Q: The target is a cupin domain-containing protein from Alphaproteobacteria: MKKISVPDRLSGIDPTGPDILGQFAVSGSAMVGLVHIPAGSTDHFWERHGDGDEILYVLEGRACFTALSEDGSPTVKDAAPGDLLILARNEAHQAHIQKDLRLIFITPQEGNEAWTDDPSVTPRH
The starting design is a 65-residue minibinder: GLLKPLLFYQVLKGKILPLSIRETKKAARVTFRYQGSKYRVIVSKKSPLFKRVYEKYPKYFKYEN

Backbone model:
Amino acid sequence: MKKISVPDRLSGIDPTGPDILGQFAVSGSAMVGLVHIPAGSTDHFWERHGDGDEILYVLEGRACFTALSEDGSPTVKDAAPGDLLILARNEAHQAHIQKDLRLIFITPQEGNEAWTDDPSVTPRH
Amino acid sequence: GLLKPLLFYQVLKGKILPLSIRETKKAARVTFRYQGSKYRVIVSKKSPLFKRVYEKYPKYFKYEN
Repeated sequence: MKKISVPDRLSGIDPTGPDILGQFAVSGSAMVGLVHIPAGSTDHFWERHGDGDEILYVLEGRACFTALSEDGSPTVKDAAPGDLLILARNEAHQAHIQKDLRLIFITPQEGNEAWTDDPSVTPRH
Repeated sequence: GLLKPLLFYQVLKGKILPLSIRETKKAARVTFRYQGSKYRVIVSKKSPLFKRVYEKYPKYFKYEN
């Protein structure tokens, strides 16, 4: 999981070329959309995207994202307005929404899974 | 994604009908469609959400060995 402050990157941007924030790969189509996520509504759920990467751009609110590497090692990032997150394909992630979150999302159209926070139902990588 | 919890609560409210619910020893695998995309949510039998989905859609449950 990668978190980028867009305002910080823009503050240092040079007009001689683009600042490449990351790579985005998907099998088939991705959805681009808007969502409003109430505080506390995503607790106890994990998600992954089997068909590709996901981009989230935070417009409003506050959340704490946890992502697991293949070995189960956690990465924890706080997200605030102006933050862009890149979630890799099959990277299991959970969000704790602290203040109602409003996002632009770019998500694979298919291959999307969620599960309740229980080791016995966690999908294998 | 954070869409699956929100959409799953719409399934629990009856606003989105499931396509299928597959029961295993440990969970229910709920599949539904929204705006052209399929979503899968795996609900542990230890979760209070399992009872809620079963009470709402008892006839959709198909046992999977």
Where do they meet?

A: The binder's N-terminus and first helix lie against target Ile37, Phe45, Glu47 and Glu54. Its third strand pairs with the target's backbone at Ala114 and Thr116. All structures and binding outcomes here are computed, not measured.

Q: The first step is Leu2→Phe. Does it loosen the binder's hold?

A: Yes, the predicted hold is reduced. Leu2, in the N-terminal loop, touches target Ile37, Phe65 and Ala95. Phenylalanine also reaches Thr42, Leu56 and His93, so the ring may be crowding this pocket. Leucine stays.

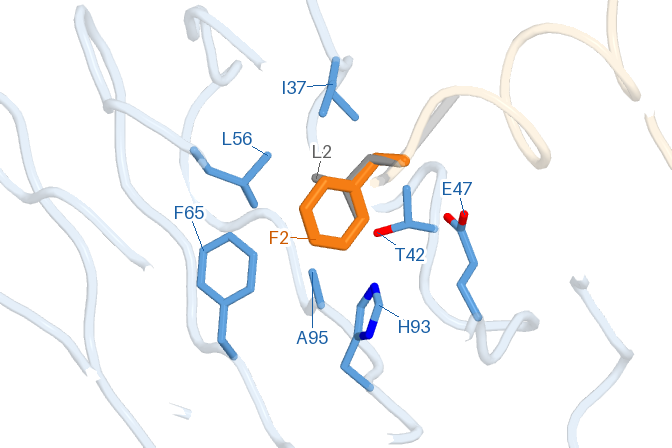
Leu2→Phe near target Ile37, Leu56, Phe65 and His93, with the old side chain gray, the new one orange and target residues blue. Throughout, dashed lines are the polar contacts of just the one model drawn; only those that persist from model to model count as bonds in the text.

Q: Would Tyr9→Arg with Lys38→Arg make a stronger or weaker candidate?

A: Stronger, the model suggests. In the first helix, Tyr9 rests on target Phe45, whereas arginine hydrogen-bonds to the backbone of target Ser41. Binder position 38 keeps its backbone bond to target Glu110, and binder Tyr39 gains contact with target Asn112. Neither mutation can be credited alone, and both enter the working design.

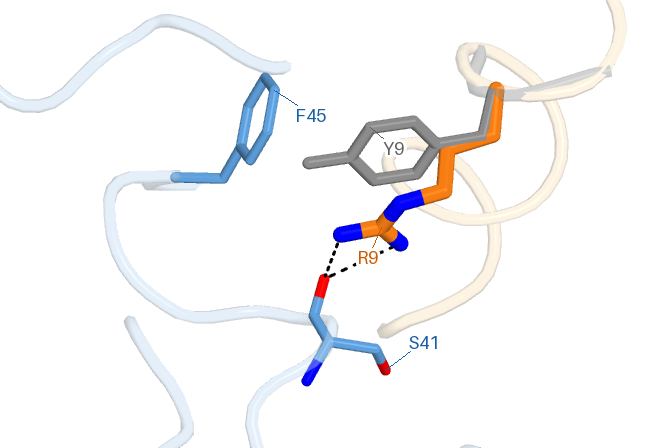
Tyr9→Arg beside target Ser41 and Phe45.

Q: Explain what Arg40→Thr does to binding.

A: It impairs predicted binding. This third-strand position keeps its backbone bonds to target Asn112 and Ala114, but threonine cannot make arginine's salt bridge to Glu113. Binder Arg29 pairs with that glutamate instead, apparently without making up the loss. Arg40 stays.

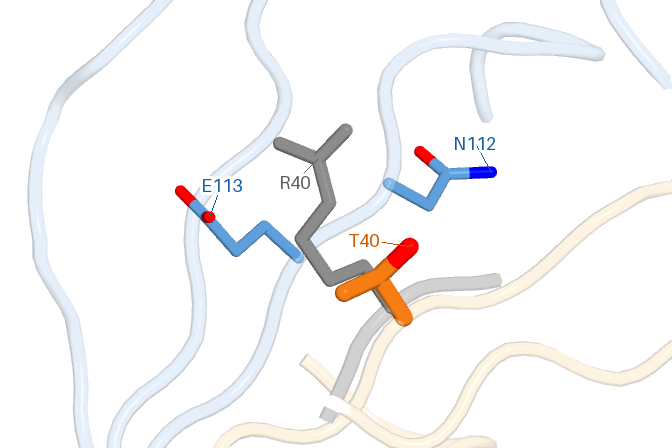
Arg40→Thr beside target Asn112 and Glu113.

Q: Does Ile42→Thr lose or gain affinity against the working design?

A: Neither, by prediction. Threonine keeps the backbone bonds to target Ala114 and Thr116 and still touches Trp115 and Val121. Both residues are beta-branched and suit a strand, which may explain the tolerance. The working design keeps isoleucine.

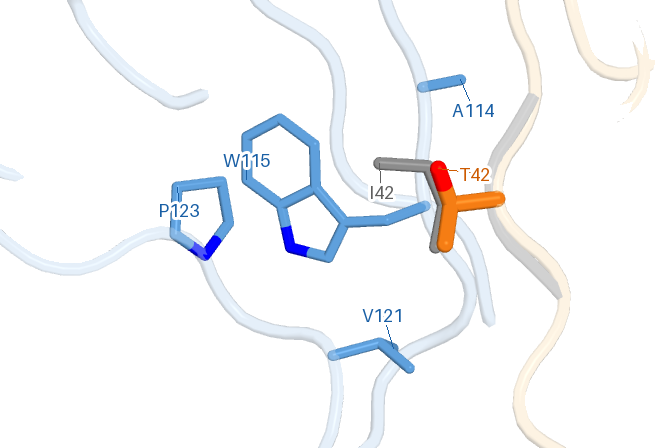
Ile42→Thr near target Ala114, Trp115 and Val121.

Q: Does Leu2→Ile make the binder stick better?

A: No, modelled binding stays roughly where it is. Isoleucine keeps target Ile37 and Phe65 and trades Thr42 and Ala95 for Leu103. Rearranging hydrophobic contacts at the same side-chain size seems to matter little, and leucine remains.

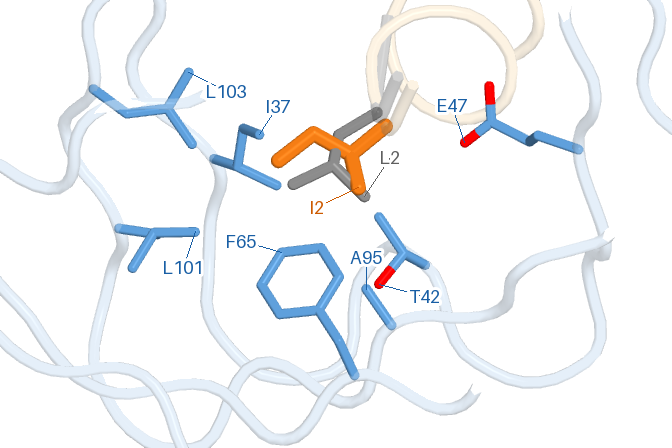
Leu2→Ile among target Ile37, Phe65, Ala95 and Leu103.

Q: Does Ile42→Val with Ser44→Tyr reduce binding?

A: Yes, predicted binding falls sharply. Valine no longer reaches target Val121. Tyrosine, further along the strand, leans on target Trp115 and gives up serine's hydrogen bond to Asp118 and its contact with Val121. Binder Ser37 and Arg38 also lose bonds to target Gln109 and Glu110. The bulky ring may unsettle the strand, but either mutation could contribute. Both are dropped.

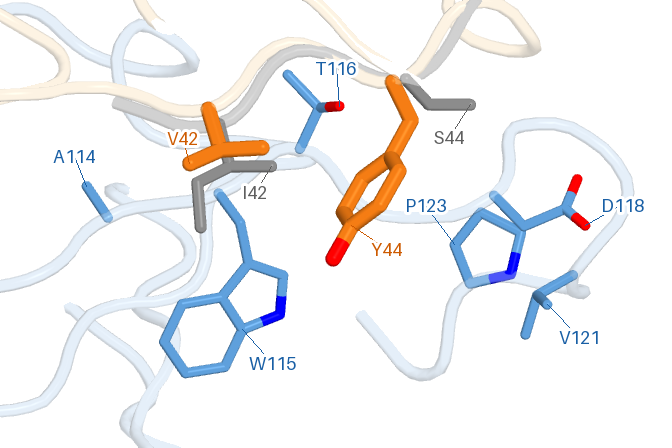
Ile42→Val and Ser44→Tyr near target Trp115, Asp118 and Val121.

Q: Does Gly1→Arg weaken the hold on the target?

A: Yes, the computed hold is weaker. Glycine's backbone bonds to target His49, Glu54 and His93. Arginine adds a salt bridge to Glu54, a hydrogen bond to Thr107 and contact with Leu56 and Phe105, but loses the histidine bonds. A side chain may stop the terminus from seating well in this polar spot. Gly1 stays.

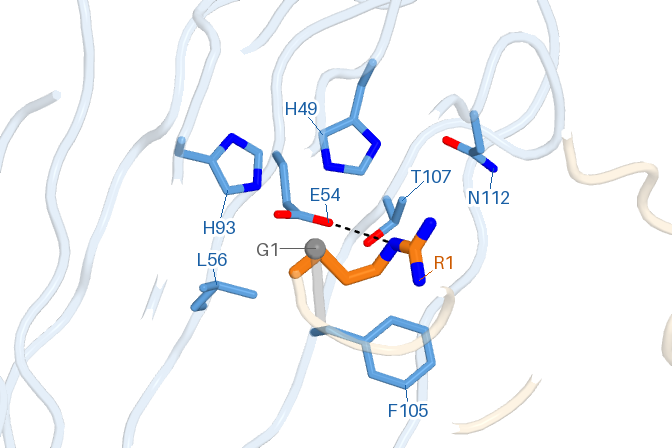
Gly1→Arg among target His49, Glu54, His93 and Thr107.

Q: Is the variant with Tyr39→Arg and Ile42→Asp a stronger or weaker candidate?

A: Much weaker, in the prediction. Binder position 39 moves from target Asn112 to Met31. Aspartate keeps the strand's backbone bonds but loses target Val121, and a charge beside Trp115 is plausibly costly. Binder Lys4 also loses its salt bridge to target Glu47. The blame cannot be divided, and neither mutation is kept.

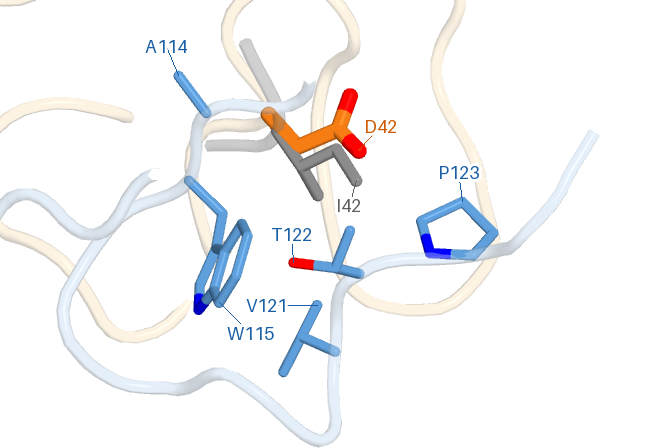
Ile42→Asp near target Trp115 and Val121.

Q: What does Leu2→Gly do to binding?

A: It enhances predicted binding. The backbone bond to target Glu47 survives, while leucine's contacts with Ile37, Thr42, Phe65 and Ala95 disappear, as do binder Gly1's bonds to the target histidines. The contacts don't explain the gain, though a more flexible terminus might settle with less strain. Gly2 joins the working design.

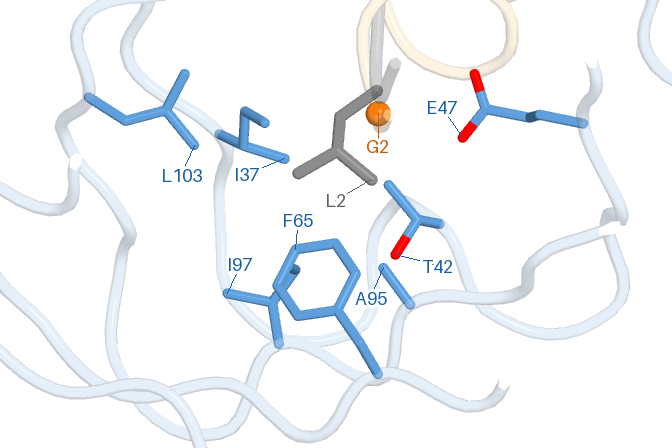
Leu2→Gly near target Ile37, Glu47, Phe65 and Ala95.

Q: Does Pro5→Ala lose or gain affinity?

A: It loses predicted affinity. Proline, early in the first helix, nestles against target Thr42, Phe45 and Glu47. Alanine keeps Thr42 and Phe45 and makes a backbone bond to Glu47, but binder Leu3 leaves target Val35. Proline's rigid ring probably helps position this segment, and it stays.

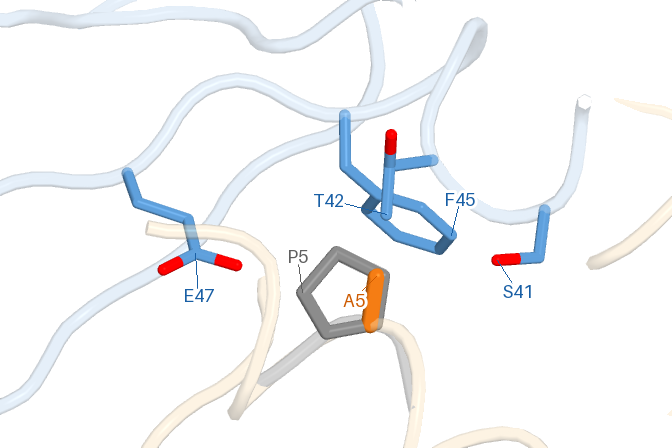
Pro5→Ala beside target Thr42, Phe45 and Glu47.

Q: Do Ala27→Leu and Ser44→Thr together make the binder stick better?

A: No, they make modelled binding far worse. Ala27, in the second strand, only grazes target Val121, and leucine finds no lasting contact. Threonine keeps the hydrogen bond to target Asp118 but loses the backbone bond to Thr116. Its extra methyl may disturb the strand pairing, although the leucine could also be responsible. Both are dropped.

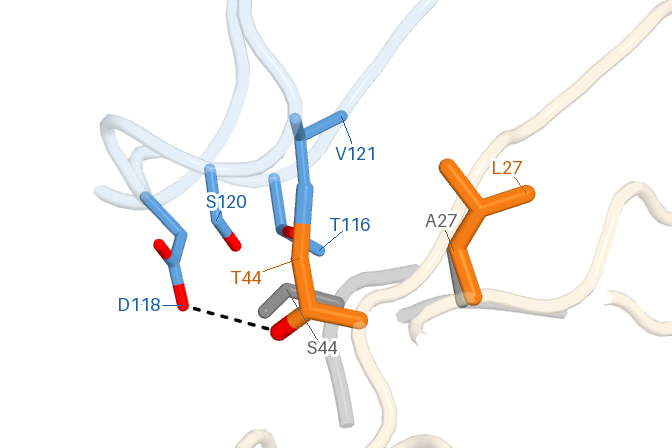
Ser44→Thr and Ala27→Leu near target Thr116, Asp118 and Val121.

Q: Does Gly2→Glu reduce binding?

A: Yes, by a large margin in the prediction. Glutamate reoccupies the pocket at target Ile37, Thr42, Phe65 and Ala95, putting a negative charge in largely hydrophobic surroundings and close to Glu47. Burial and repulsion likely both count against it. Gly2 stays.

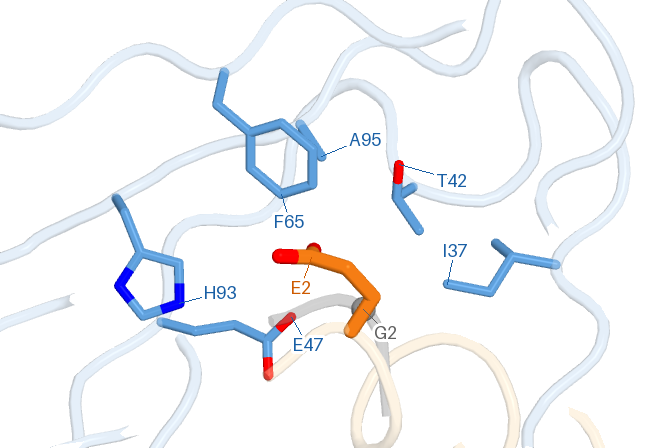
Gly2→Glu among target Ile37, Glu47, Phe65 and Ala95.

Q: Does Lys4→Ala reduce how well the binder holds on?

A: No, the predicted hold becomes firmer. Lysine, in the first helix, has a salt bridge to target Glu47, a hydrogen bond to His49 and contacts from Asn112 to Ala114. Alanine merely brushes Glu47 and Ala114, while binder Pro5 now reaches Ala114. Perhaps confining a long, charged side chain costs more than its bonds repay. Ala4 is carried forward.

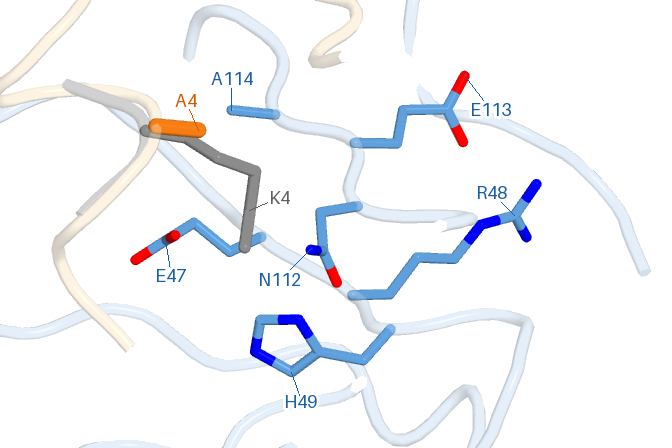
Lys4→Ala near target Glu47, His49 and Ala114.

Q: Would Ala4→Arg with Arg9→Lys be a stronger or weaker candidate?

A: Far weaker, the model suggests. Arg4 restores the salt bridge to target Glu47, but binder Leu3 loses target Val35 and Thr107, and binder Pro5 loses Ala114. Lys9 fails to keep the bond to target Ser41. This fits a preference for a small residue at position 4, though the mutations' effects cannot be separated. Neither is kept.

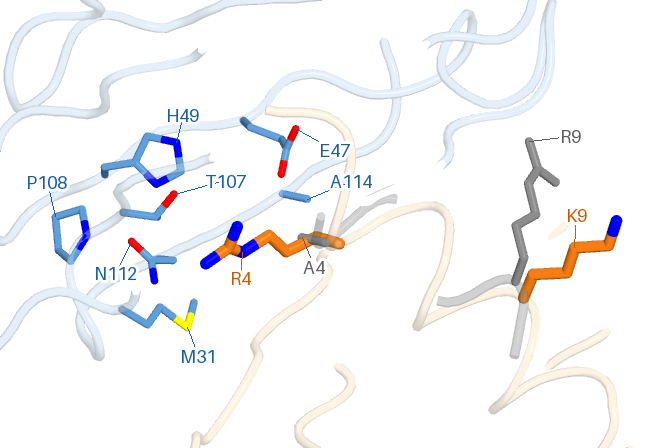
Ala4→Arg and Arg9→Lys, with target Glu47, Asn112 and Ala114.

Q: Explain the effect of Pro5→Phe.

A: It impairs computed binding. Phenylalanine keeps target Thr42 and Phe45 and adds Ser41, but leaves Glu47 and Ala114. Binder Val41 also comes away from target Phe45. Since alanine fares worse too, proline's shape seems to matter more than bulk, and it remains.

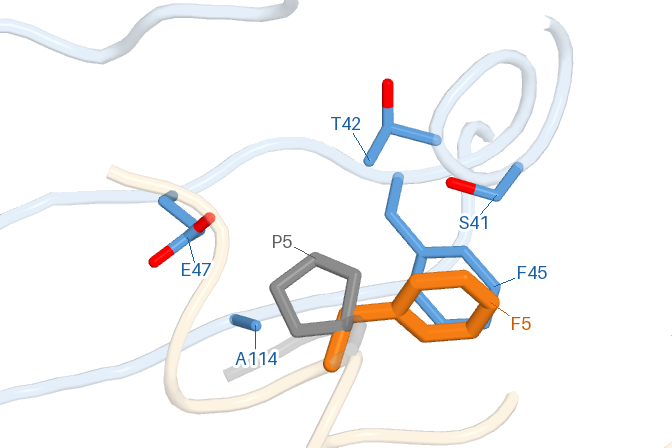
Pro5→Phe near target Ser41, Thr42, Phe45 and Glu47.

Q: Does Leu3→Phe with Ile42→Met lose or gain affinity?

A: It loses affinity in the model. In the first helix, phenylalanine keeps target Phe105 and Thr107 but trades Val35 for Met31. Methionine keeps the strand's backbone bonds and target Trp115 but loses Glu113 and Val121. Either could be the poorer fit, and both are dropped.

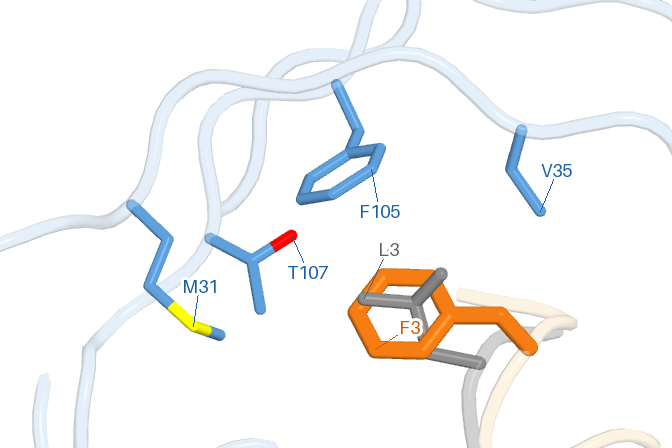
Leu3→Phe among target Met31, Val35, Phe105 and Thr107.

Q: Which design comes out best overall?

A: The one carrying Leu2→Gly, Lys4→Ala, Tyr9→Arg and Lys38→Arg. It is predicted to bind far better than the start, with a confidently modelled interface. Its sequence is: GGLAPLLFRQVLKGKILPLSIRETKKAARVTFRYQGSRYRVIVSKKSPLFKRVYEKYPKYFKYEN

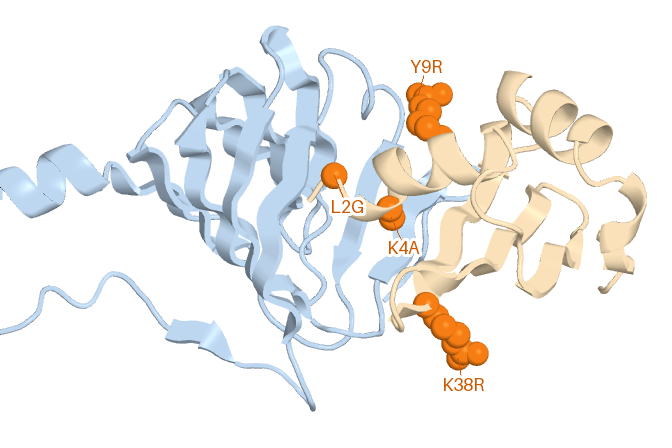
The final complex, with the target pale blue, the binder pale orange and side chains that differ from the start as orange spheres.

Q: What does this target want from a binder?

A: The predictions favor a slim N-terminus, with Gly1 and Gly2 offering their backbones to target Glu54 and Glu47, and a small residue at position 4. Binder Leu3 covers target Val35, Phe105 and Thr107, while Pro5, Phe8, Val41 and Leu49 gather around target Phe45. Arg9, bonded to target Ser41, is favored together with Arg38.

They also favor a strand paired along target Asn112 to Thr116. It carries Arg40 for target Glu113, isoleucine or threonine at position 42 reaching target Trp115 and Val121, and Ser44 for target Asp118.

They argue against arginine at position 1, an aromatic or acidic residue at position 2, and replacing Pro5 or Arg40. Larger residues at position 44 and aspartate at 42 look risky, though that evidence comes only from paired mutations. Extra contacts or a salt bridge near the N-terminus are no guarantee of better predicted binding.